Side-chain preferences of an antibody Fv modelled against TomB

The starting design is an antibody Fv that sits against a largely helical surface of TomB, the Hha toxicity modulator of Escherichia coli O157:H7. All structures and binding outcomes described here come from computation, and none has been measured.

Target sequence: MDEYSPKRHDIAQLKFLCETLYHDCLANLEESNHGWVNDPTSAINLQLNELIEHIATFALNYKIKYNEDNKLIEQIDEYLDDTFMLFSSYGINMQDLQKWRKSGNRLFRCFVNATKENPASLSC

Starting design: VH: QVQLQESGAGLVKPSETLSLTCGVAGGINSSDSYSWIRQPPGKGLEWIGEITGGGSTKYNPSLKSRVTISVDTSKSQFSLKLSSVTAADTAVYYCARYSWFGEDPDYFAYWGQGTLVTVSS VL: DIQMTQSPSILSASVGDRVTITCRASQSIDDFLAWYQQKPGKAPTLVIYDASNRSSGVPSRFSGTESGTEFTLTISSLQPDDFATYYCQQDLSYPYTFGQGTKLEIK

The two are predicted to dock like this:
């Protein structure tokens, strides 16, 4: 029987929220194959922005709650910034797409490390 | 676990179409990109293009007019067609996987063994 | 296109030596750089990703650093298994581009 850990629960929730954002963004991007079109005022983009703000608030509360300023939080912030930039204009900038892909990959590597048997390490 | 293997004809006549297939053990992942990269004998590496599991493509501008990359997720395969070949297209052709998302490292961590395609009359 | 220029083209060194290979990007690429090792007749294998991170299973004698647009692969104590050609690659911008390669020869 596993003991409850509020910190492990909060990391798992952050992971779930970040995964949800990534999959929602990916589904939106794949709809267009080539010459992707994005409307930053669309209902889909407004929903993405709401999720971004929710994750940012959760990450800030985590940082305060555990008195931690660590690589996981930094990587979450970078990922959120890259996601916002990618969907902030009409059309899709390909360098923004690459930055978003890379920060997403780095973030989920951080989550893999954070969930190992030695959870005190949050290195990326 | 993830293994890639190229197959196709090793000899192609000038002006014809080079056609290769890459089998992806473990299946095509919609979160990943699958690339073709070539290396002329004794020379360096050239990225040809990629396709995502969802079918989105990006091609090297130097080859764009002659390249088609496609994916068949039901067969766990993606393919390359390069039209109007010349001797300059003689190279070892590699397929490779680039992870966009997940537990695997990004960059080209997974390569096929490579297949030599010779363009000769 | 972003050009990647490697130096030297050929590097000769003895087992136990510390060696460095340099790759310069024609414009800023942040840390969007990988190093690959390729042995004759084999596909390349990933050594370093994101300029400084070792790929899984890569010995600790391999390290990568960056300064501006200049990237360095270092092998701190050269082993016989390290004979290979090394390539850098940027993945910030399409098309992905590779350096021309550095052949590392051991005597």
């Amino acid at each position: 029987m596993d003991e409850y850990s509020p910190k492990r629960h909060d990391i798992a929730q952050l992971k779930f929220l970040c995964e949800t954002l990534y999959h929602d963004c990916l589904a939106n991007l794949e709809e267009s194959n080539h010459g992707w079109v994005n409307d930053p005022t669309s209902a889909i983009n407004l929903q993405l922005n709401e999720l971004i703000e929710h994750i940012a608030t959760f990450a800030l509360n985590y940082k305060i709650k555990y008195n931690e300023d660590n690589k996981l939080i930094e990587q979450i912030d970078e990922y959120l910034d890259d996601t916002f930039m990618l969907f902030s204009s009409y059309g899709i900038n390909m360098q923004d797409l690459q930055k978003w892909r890379k920060s997403g990959n780095r973030l989920f590597r951080c989550f893999v490390n954070a969930t190992k048997e030695n959870p005190a390490s949050l290195s990326c | 676990q993830v293994q890639l293997q190229e197959s196709g004809a090793g000899l192609v006549k000038p002006s014809e179409t080079l056609s290769l297939t890459c089998g992806v053990a473990g299946g095509i992942n919609s979160s990943d990109s699958y690339s073709w990269i070539r290396q002329p004998p004794g020379k360096g590496l050239e990225w040809i293009g990629e396709i995502t599991g969802g079918g989105s493509t990006k091609y090297n501008p130097s080859l764009k007019s002659r390249v088609t990359i496609s994916v068949d997720t039901s067969k766990s395969q993606f393919s390359l067609k390069l039209s109007s070949v010349t001797a300059a297209d003689t190279a070892v052709y590699y397929c490779a996987r680039y992870s966009w998302f997940g537990e695997d490292p990004d960059y080209f961590a997974y390569w096929g063994q490579g297949t030599l395609v010779t363009v000769s009359s | 296109d972003i050009q990647m220029t490697q130096s030297p083209s050929i590097l000769s060194a003895s087992v136990g030596d510390r060696v460095t290979i340099t790759c310069r990007a024609s414009q800023s690429i942040d840390d969007f750089l990988a190093w690959y090792q390729q042995k004759p007749g084999k596909a390349p294998t990933l050594v370093i990703y994101d300029a400084s991170n070792r790929s899984s299973g890569v010995p600790s004698r391999f390290s990568g650093t960056e300064s501006g647009t200049e990237f360095t692969l270092t092998i701190s104590s050269l082993q016989p298994d390290d004979f290979a050609t090394y390539y850098c690659q940027q993945d910030l911008s399409y098309p992905y581009t590779f350096g021309q390669g550095t052949k590392l020869e051991i005597k």

Numbering runs sequentially along each chain. Binder residues are marked VH or VL, and unmarked residues belong to TomB.

The site is rich in positive charge. VH Glu50 forms a salt bridge with Arg101, while VH Asp106 and VL Asp31, Asp50 and Asp91 pair with Lys102, Arg106 or both. In CDR-H3, VH Trp100 lies against Arg101, and VH Phe101 against Tyr22, His23 and Phe108. VL Tyr94 and Tyr96 hydrogen-bond to Gln98. Each variant is built on, and compared with, the best design so far, called the baseline.

1. VH Gly102Thr is expected to enhance affinity greatly. The glycine in CDR-H3 only grazes Phe108, and the threonine adds equally faint contacts with Asn105 and Arg109, while VH Phe101 gains packing against Gly104. These contacts hardly explain so large an effect; the branched side chain may restrict a flexible loop. This variant becomes the baseline.

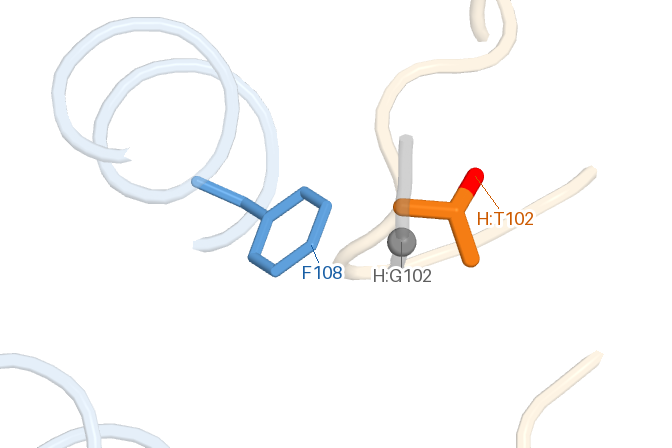
VH Gly102Thr beside Phe108, with the old side chain in gray, the new in orange and target residues in blue. Dashes in these pictures mark polar contacts in a single prediction; the discussion ignores those that don't recur across predictions.

2. With VH Ser31Asn, VH Trp100Phe and VL Ser93Asp, predicted affinity is essentially unchanged. VH residue 31 shifts from Tyr22 to Leu26, the smaller aromatic ring still rests on Arg101, and the aspartate turns a marginal contact with Gln95 into a hydrogen bond. The effects may be small or may cancel, and the baseline stands.

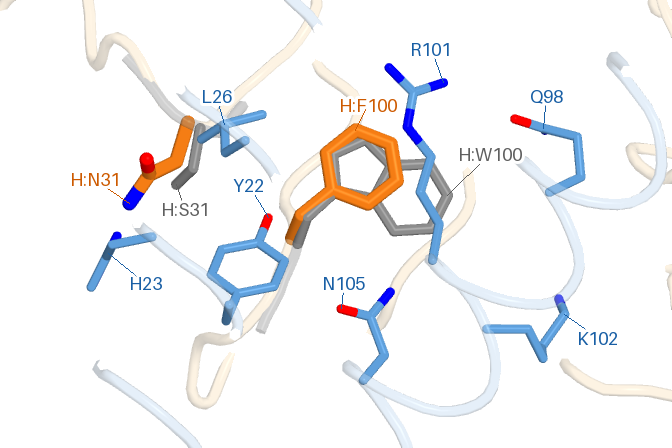
VH Trp100Phe and Ser31Asn with Tyr22, Leu26 and Arg101.

3. VH Ser30Arg, Tyr98Arg and Trp100Phe together are predicted to stabilize the complex. Where serine scarcely reached Glu30, VH Arg30 in CDR-H1 forms a salt bridge, and VH Phe100 preserves the packing on Arg101. VH Arg98 replaces a tyrosine that has no persistent contact in the baseline, bringing positive charge near Arg101. The new bridge plausibly outweighs that repulsion, although no mutation is isolated. All three are carried forward.

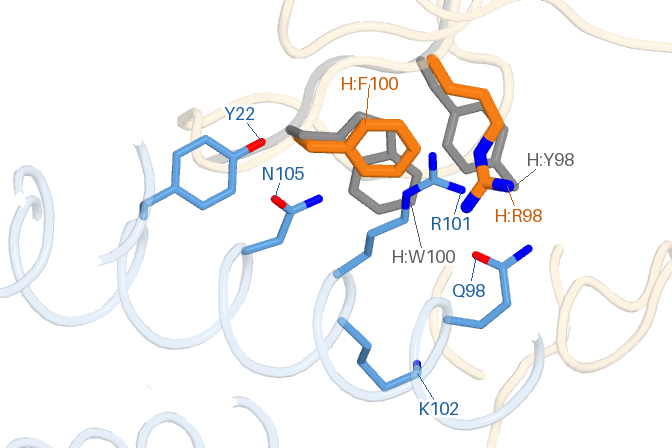
VH Trp100Phe and Tyr98Arg with Gln98, Arg101 and Lys102.

4. Combining VH Ser56Leu with VL Asp31Tyr is expected to reduce affinity sharply. The leucine gives up the serine's packing on Trp36. The tyrosine hydrogen-bonds to Arg106 but cannot replace the aspartate's salt bridge, and VL Asp50 also loses its bridge to Lys102. Poorer charge pairing is a likely contributor, and neither mutation is kept.

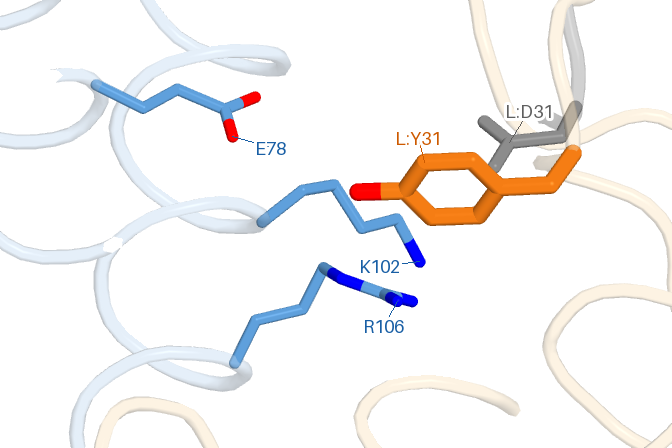
VL Asp31Tyr with Glu78, Lys102 and Arg106.

5. VH Arg30His and Glu50Lys are predicted to destabilize the complex severely and are set aside. The original residues form salt bridges with Glu30 and Arg101, respectively. The variant cannot be placed reliably on TomB, so its contacts are unknown, but reversing the charge that faces Arg101 would presumably be costly.

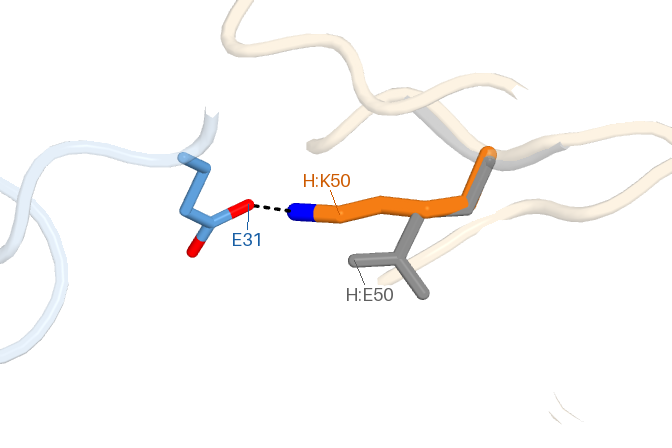
VH Glu50Lys with target Glu31, the old binder laid onto the new pose.

6. For VH Ser31Asp alone, predicted affinity decreases steeply, so the serine stays. It packs against Tyr22, whereas the aspartate only skims Tyr22, His23 and Leu26. Because similarly sized asparagine was tolerated within variant 2, the likelier problem is the charge, which is costly to desolvate beside aromatic and aliphatic side chains.

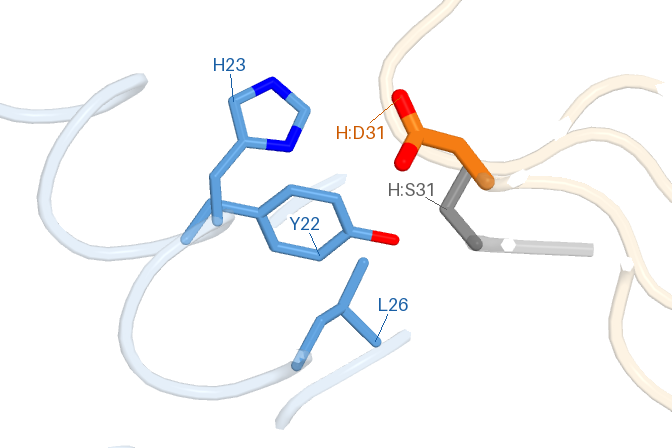
VH Ser31Asp with Tyr22, His23 and Leu26.

7. VL Asp50Ile with VL Leu92Phe is expected to reduce affinity greatly. In the baseline, the CDR-L2 aspartate pairs with Lys102, Arg106 and Arg109, and the leucine lies against Gln95. The new arrangement is too uncertain to interpret, although isoleucine has no charge to offer that basic cluster. The baseline is retained.

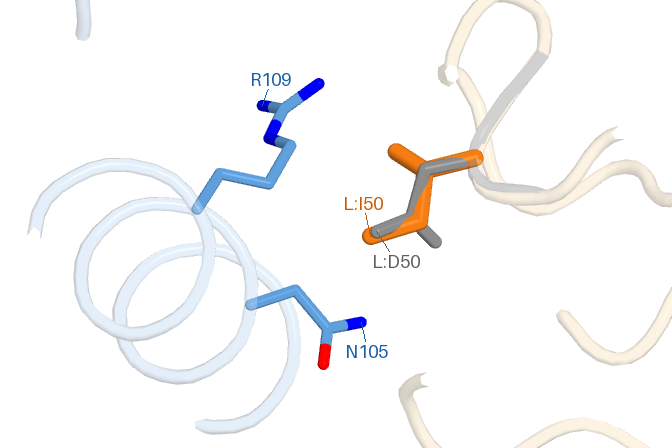
VL Asp50Ile with Asn105 and Arg109, the old binder superimposed on the new pose.

8. VH Ser31Asn, VH Ser99Asp and VL Tyr96Leu are predicted to destabilize the complex markedly. The asparagine gains a hydrogen bond to His23, but VH residue 99 loses its backbone bond to Asn105, and the leucine keeps neither the tyrosine's hydrogen bond nor its packing at Gln98. The Fv shifts, breaking the salt bridges to Glu30 and Arg101. None of the mutations is adopted.

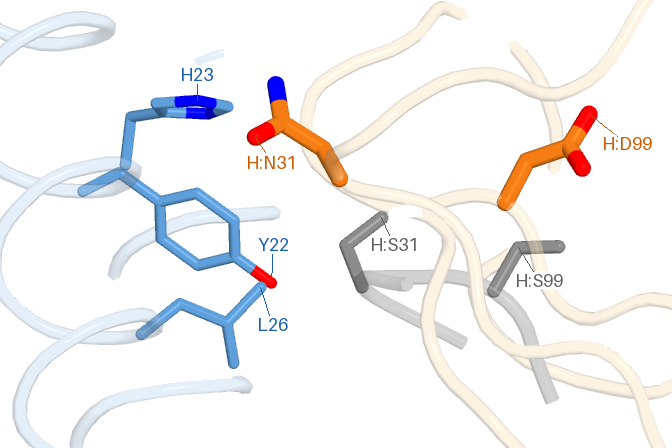
VH Ser31Asn and Ser99Asp with Tyr22, His23 and Leu26.

9. With VL Asp91Asn and Ser93Asp, predicted affinity increases. VL residue 91 stays in marginal contact with Gln98, while VL Asp93 keeps the serine's hydrogen bond to Gln95 and adds packing. CDR-H3 also gains hydrogen bonds to Gln98, Asn105 and Arg109, so the benefit may be partly indirect. Both CDR-L3 mutations enter the baseline.

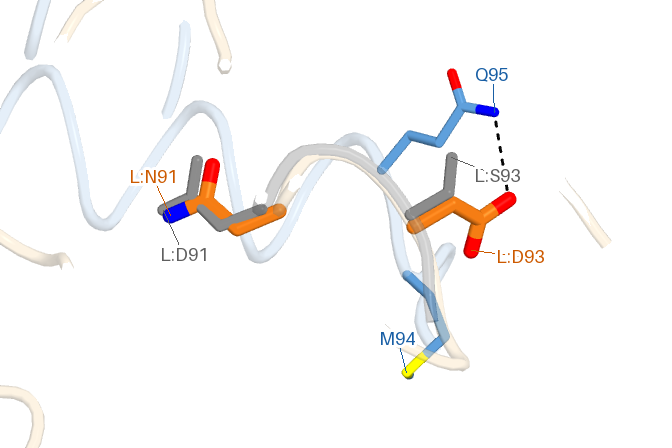
VL Ser93Asp and Asp91Asn with Met94 and Gln95.

10. VH Phe100Tyr leaves predicted affinity about level. Both rings lie against Arg101, and the tyrosine adds a hydrogen bond to it, while the bridge from VL Asp31 to Lys102 is lost. Aromatic packing appears sufficient here, and the phenylalanine remains.

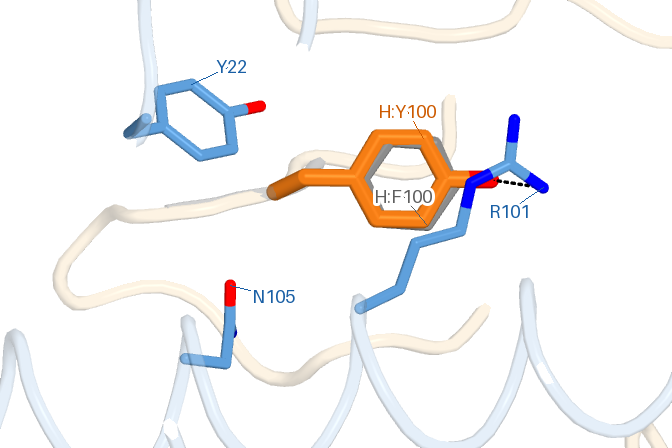
VH Phe100Tyr with Tyr22, Arg101 and Asn105.

11. VH Ser31Asp paired with VL Phe32Met is predicted to destabilize the complex strongly. The aspartate lies on Leu26 instead of Tyr22, and the methionine retains Gln98 and Lys102 but loses Lys99. The VH Arg30 salt bridge also disappears. Since the aspartate is harmful alone, the methionine's share is unclear. Both are discarded.

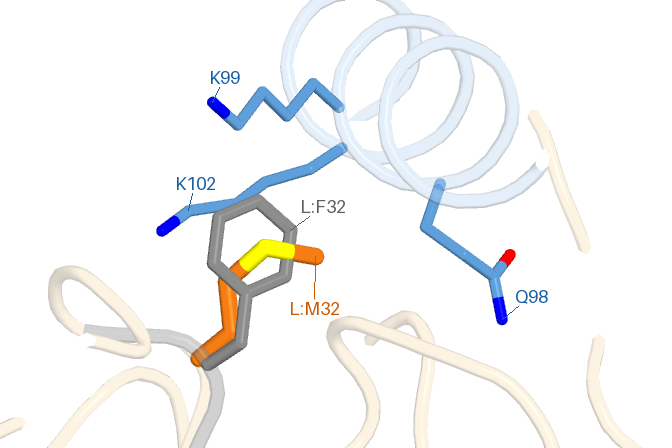
VL Phe32Met with Gln98, Lys99 and Lys102.

12. VH Ser31Asp, Lys58Ser and Phe100Trp are expected to reduce affinity substantially. The new tryptophan packs broadly against the target's Tyr22, Trp100, Arg101 and Gly104, and the aspartate hydrogen-bonds to Tyr22. However, VH residue 58 leaves Met94, and VH Glu50 loses Arg101. The added packing seemingly cannot offset these losses and the charge on VH Asp31, and the baseline holds.

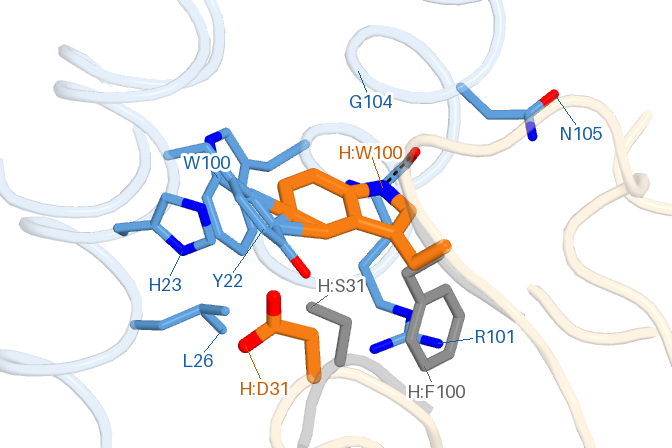
VH Phe100Trp and Ser31Asp with the target's Tyr22, Leu26, Trp100 and Arg101.

13. On introducing VH Phe100Tyr, VH Pro105Gly and VL Asn91Asp, predicted affinity decreases. The tyrosine stays on Arg101, the aspartate gains a backbone hydrogen bond to Gln98, and the glycine loses only a faint contact with Arg109. These local contacts explain little, but VH Arg98 loses its bond to Gln98, and removing proline may loosen CDR-H3. The variant is dropped.

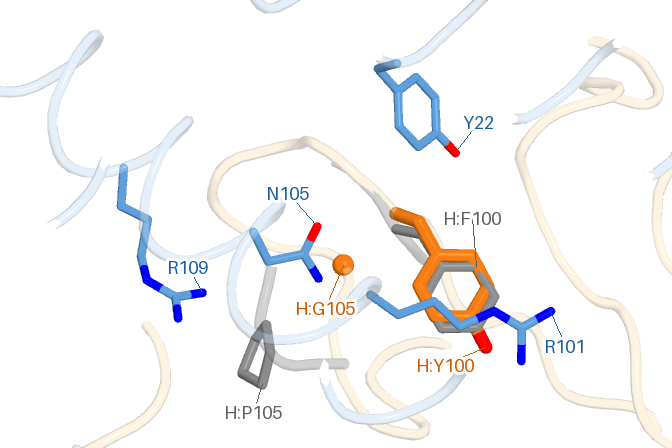
VH Phe100Tyr and Pro105Gly with Arg101, Asn105 and Arg109.

14. VH Tyr107Arg is predicted to destabilize the complex greatly. The tyrosine's hydrogen bond to Lys102 gives way to a positive charge near Arg109, and the bridge between VH Glu50 and Arg101 is lost. Repulsion from the basic helix is the probable cause, and the tyrosine is kept.

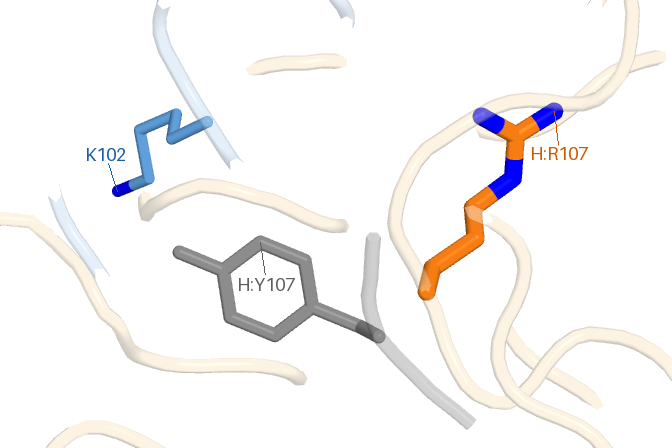
VH Tyr107Arg with Lys102.

15. VH Thr52Ser and Lys58Ile have no clear effect on predicted affinity. VH residue 52 is peripheral in either form. The isoleucine packs on Trp36, where the lysine met Met94, while VH Ser56 lets go of Trp36. This looks like an even exchange within CDR-H2, and the baseline is unchanged.

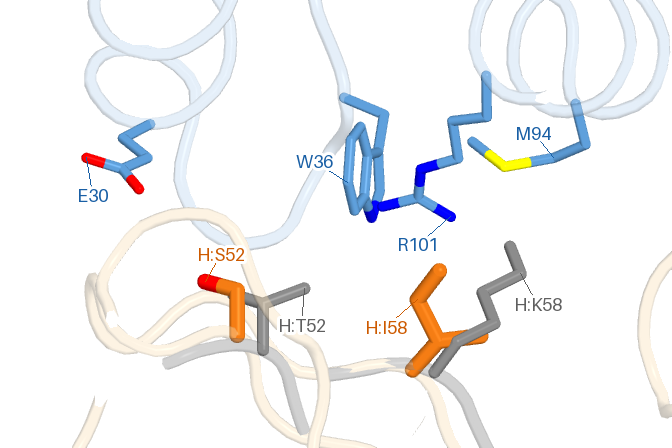
VH Lys58Ile and Thr52Ser with Glu30, Trp36, Met94 and Arg101.

16. With VH Arg30Ser, VH Pro105Gly and VL Leu92Val, predicted affinity decreases sharply. The mutations remove the arginine that pairs with Glu30, free the CDR-H3 backbone and shorten the side chain lying on Gln95. No dependable binding geometry emerges, so the loss cannot be apportioned, and none is carried forward.

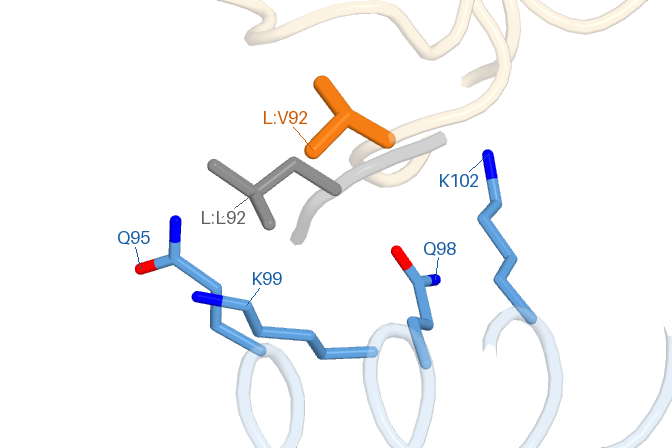
VL Leu92Val with Gln95, Gln98, Lys99 and Lys102.

The best design overall is variant 9, whose predicted affinity is far above that of the start and whose interface is modelled with confidence. It carries VH Ser30Arg, Tyr98Arg, Trp100Phe and Gly102Thr, together with VL Asp91Asn and Ser93Asp.

Its sequence: VH: QVQLQESGAGLVKPSETLSLTCGVAGGINRSDSYSWIRQPPGKGLEWIGEITGGGSTKYNPSLKSRVTISVDTSKSQFSLKLSSVTAADTAVYYCARRSFFTEDPDYFAYWGQGTLVTVSS VL: DIQMTQSPSILSASVGDRVTITCRASQSIDDFLAWYQQKPGKAPTLVIYDASNRSSGVPSRFSGTESGTEFTLTISSLQPDDFATYYCQQNLDYPYTFGQGTKLEIK

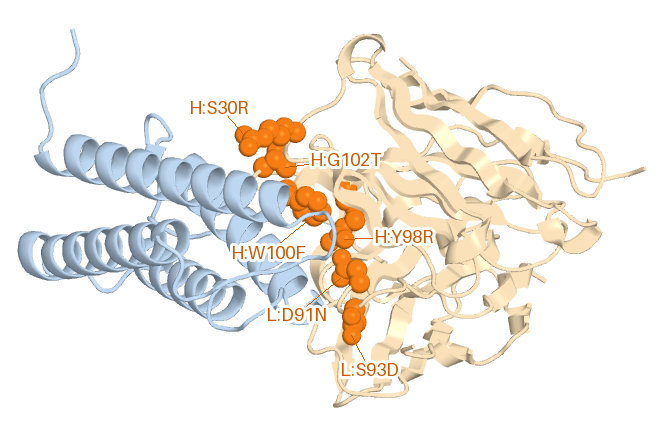
The final complex, with TomB in pale blue, the binder in pale orange and side chains that differ from the start as orange spheres.

The predictions favor a binder that complements TomB's charges: carboxylates at VH 50 for Arg101 and at VL 31 and 50 for Lys102 and Arg106, with arginine at VH 30 for Glu30. Aromatic residues carry much of the remaining interface. Phenylalanine or tyrosine at VH 100 covers Arg101, VH Phe101 meets Tyr22 and Phe108, VL Phe32 lies along Lys99 and Lys102, and VL Tyr94 and Tyr96 hydrogen-bond to Gln98. VL Asn91 and Asp93 are favored as a pair. Most of these preferences rest on contacts and combined mutations.

Single mutations give the clearest guidance, favoring threonine over glycine at VH 102, neutral serine over aspartate at VH 31, and tyrosine over arginine at VH 107. The predictions also disfavor combinations that remove the acids at VH 50, VL 31 or VL 50, or that replace VH Pro105 with glycine. Like charge is tolerated at VH Arg98, so its cost appears to depend on where it sits.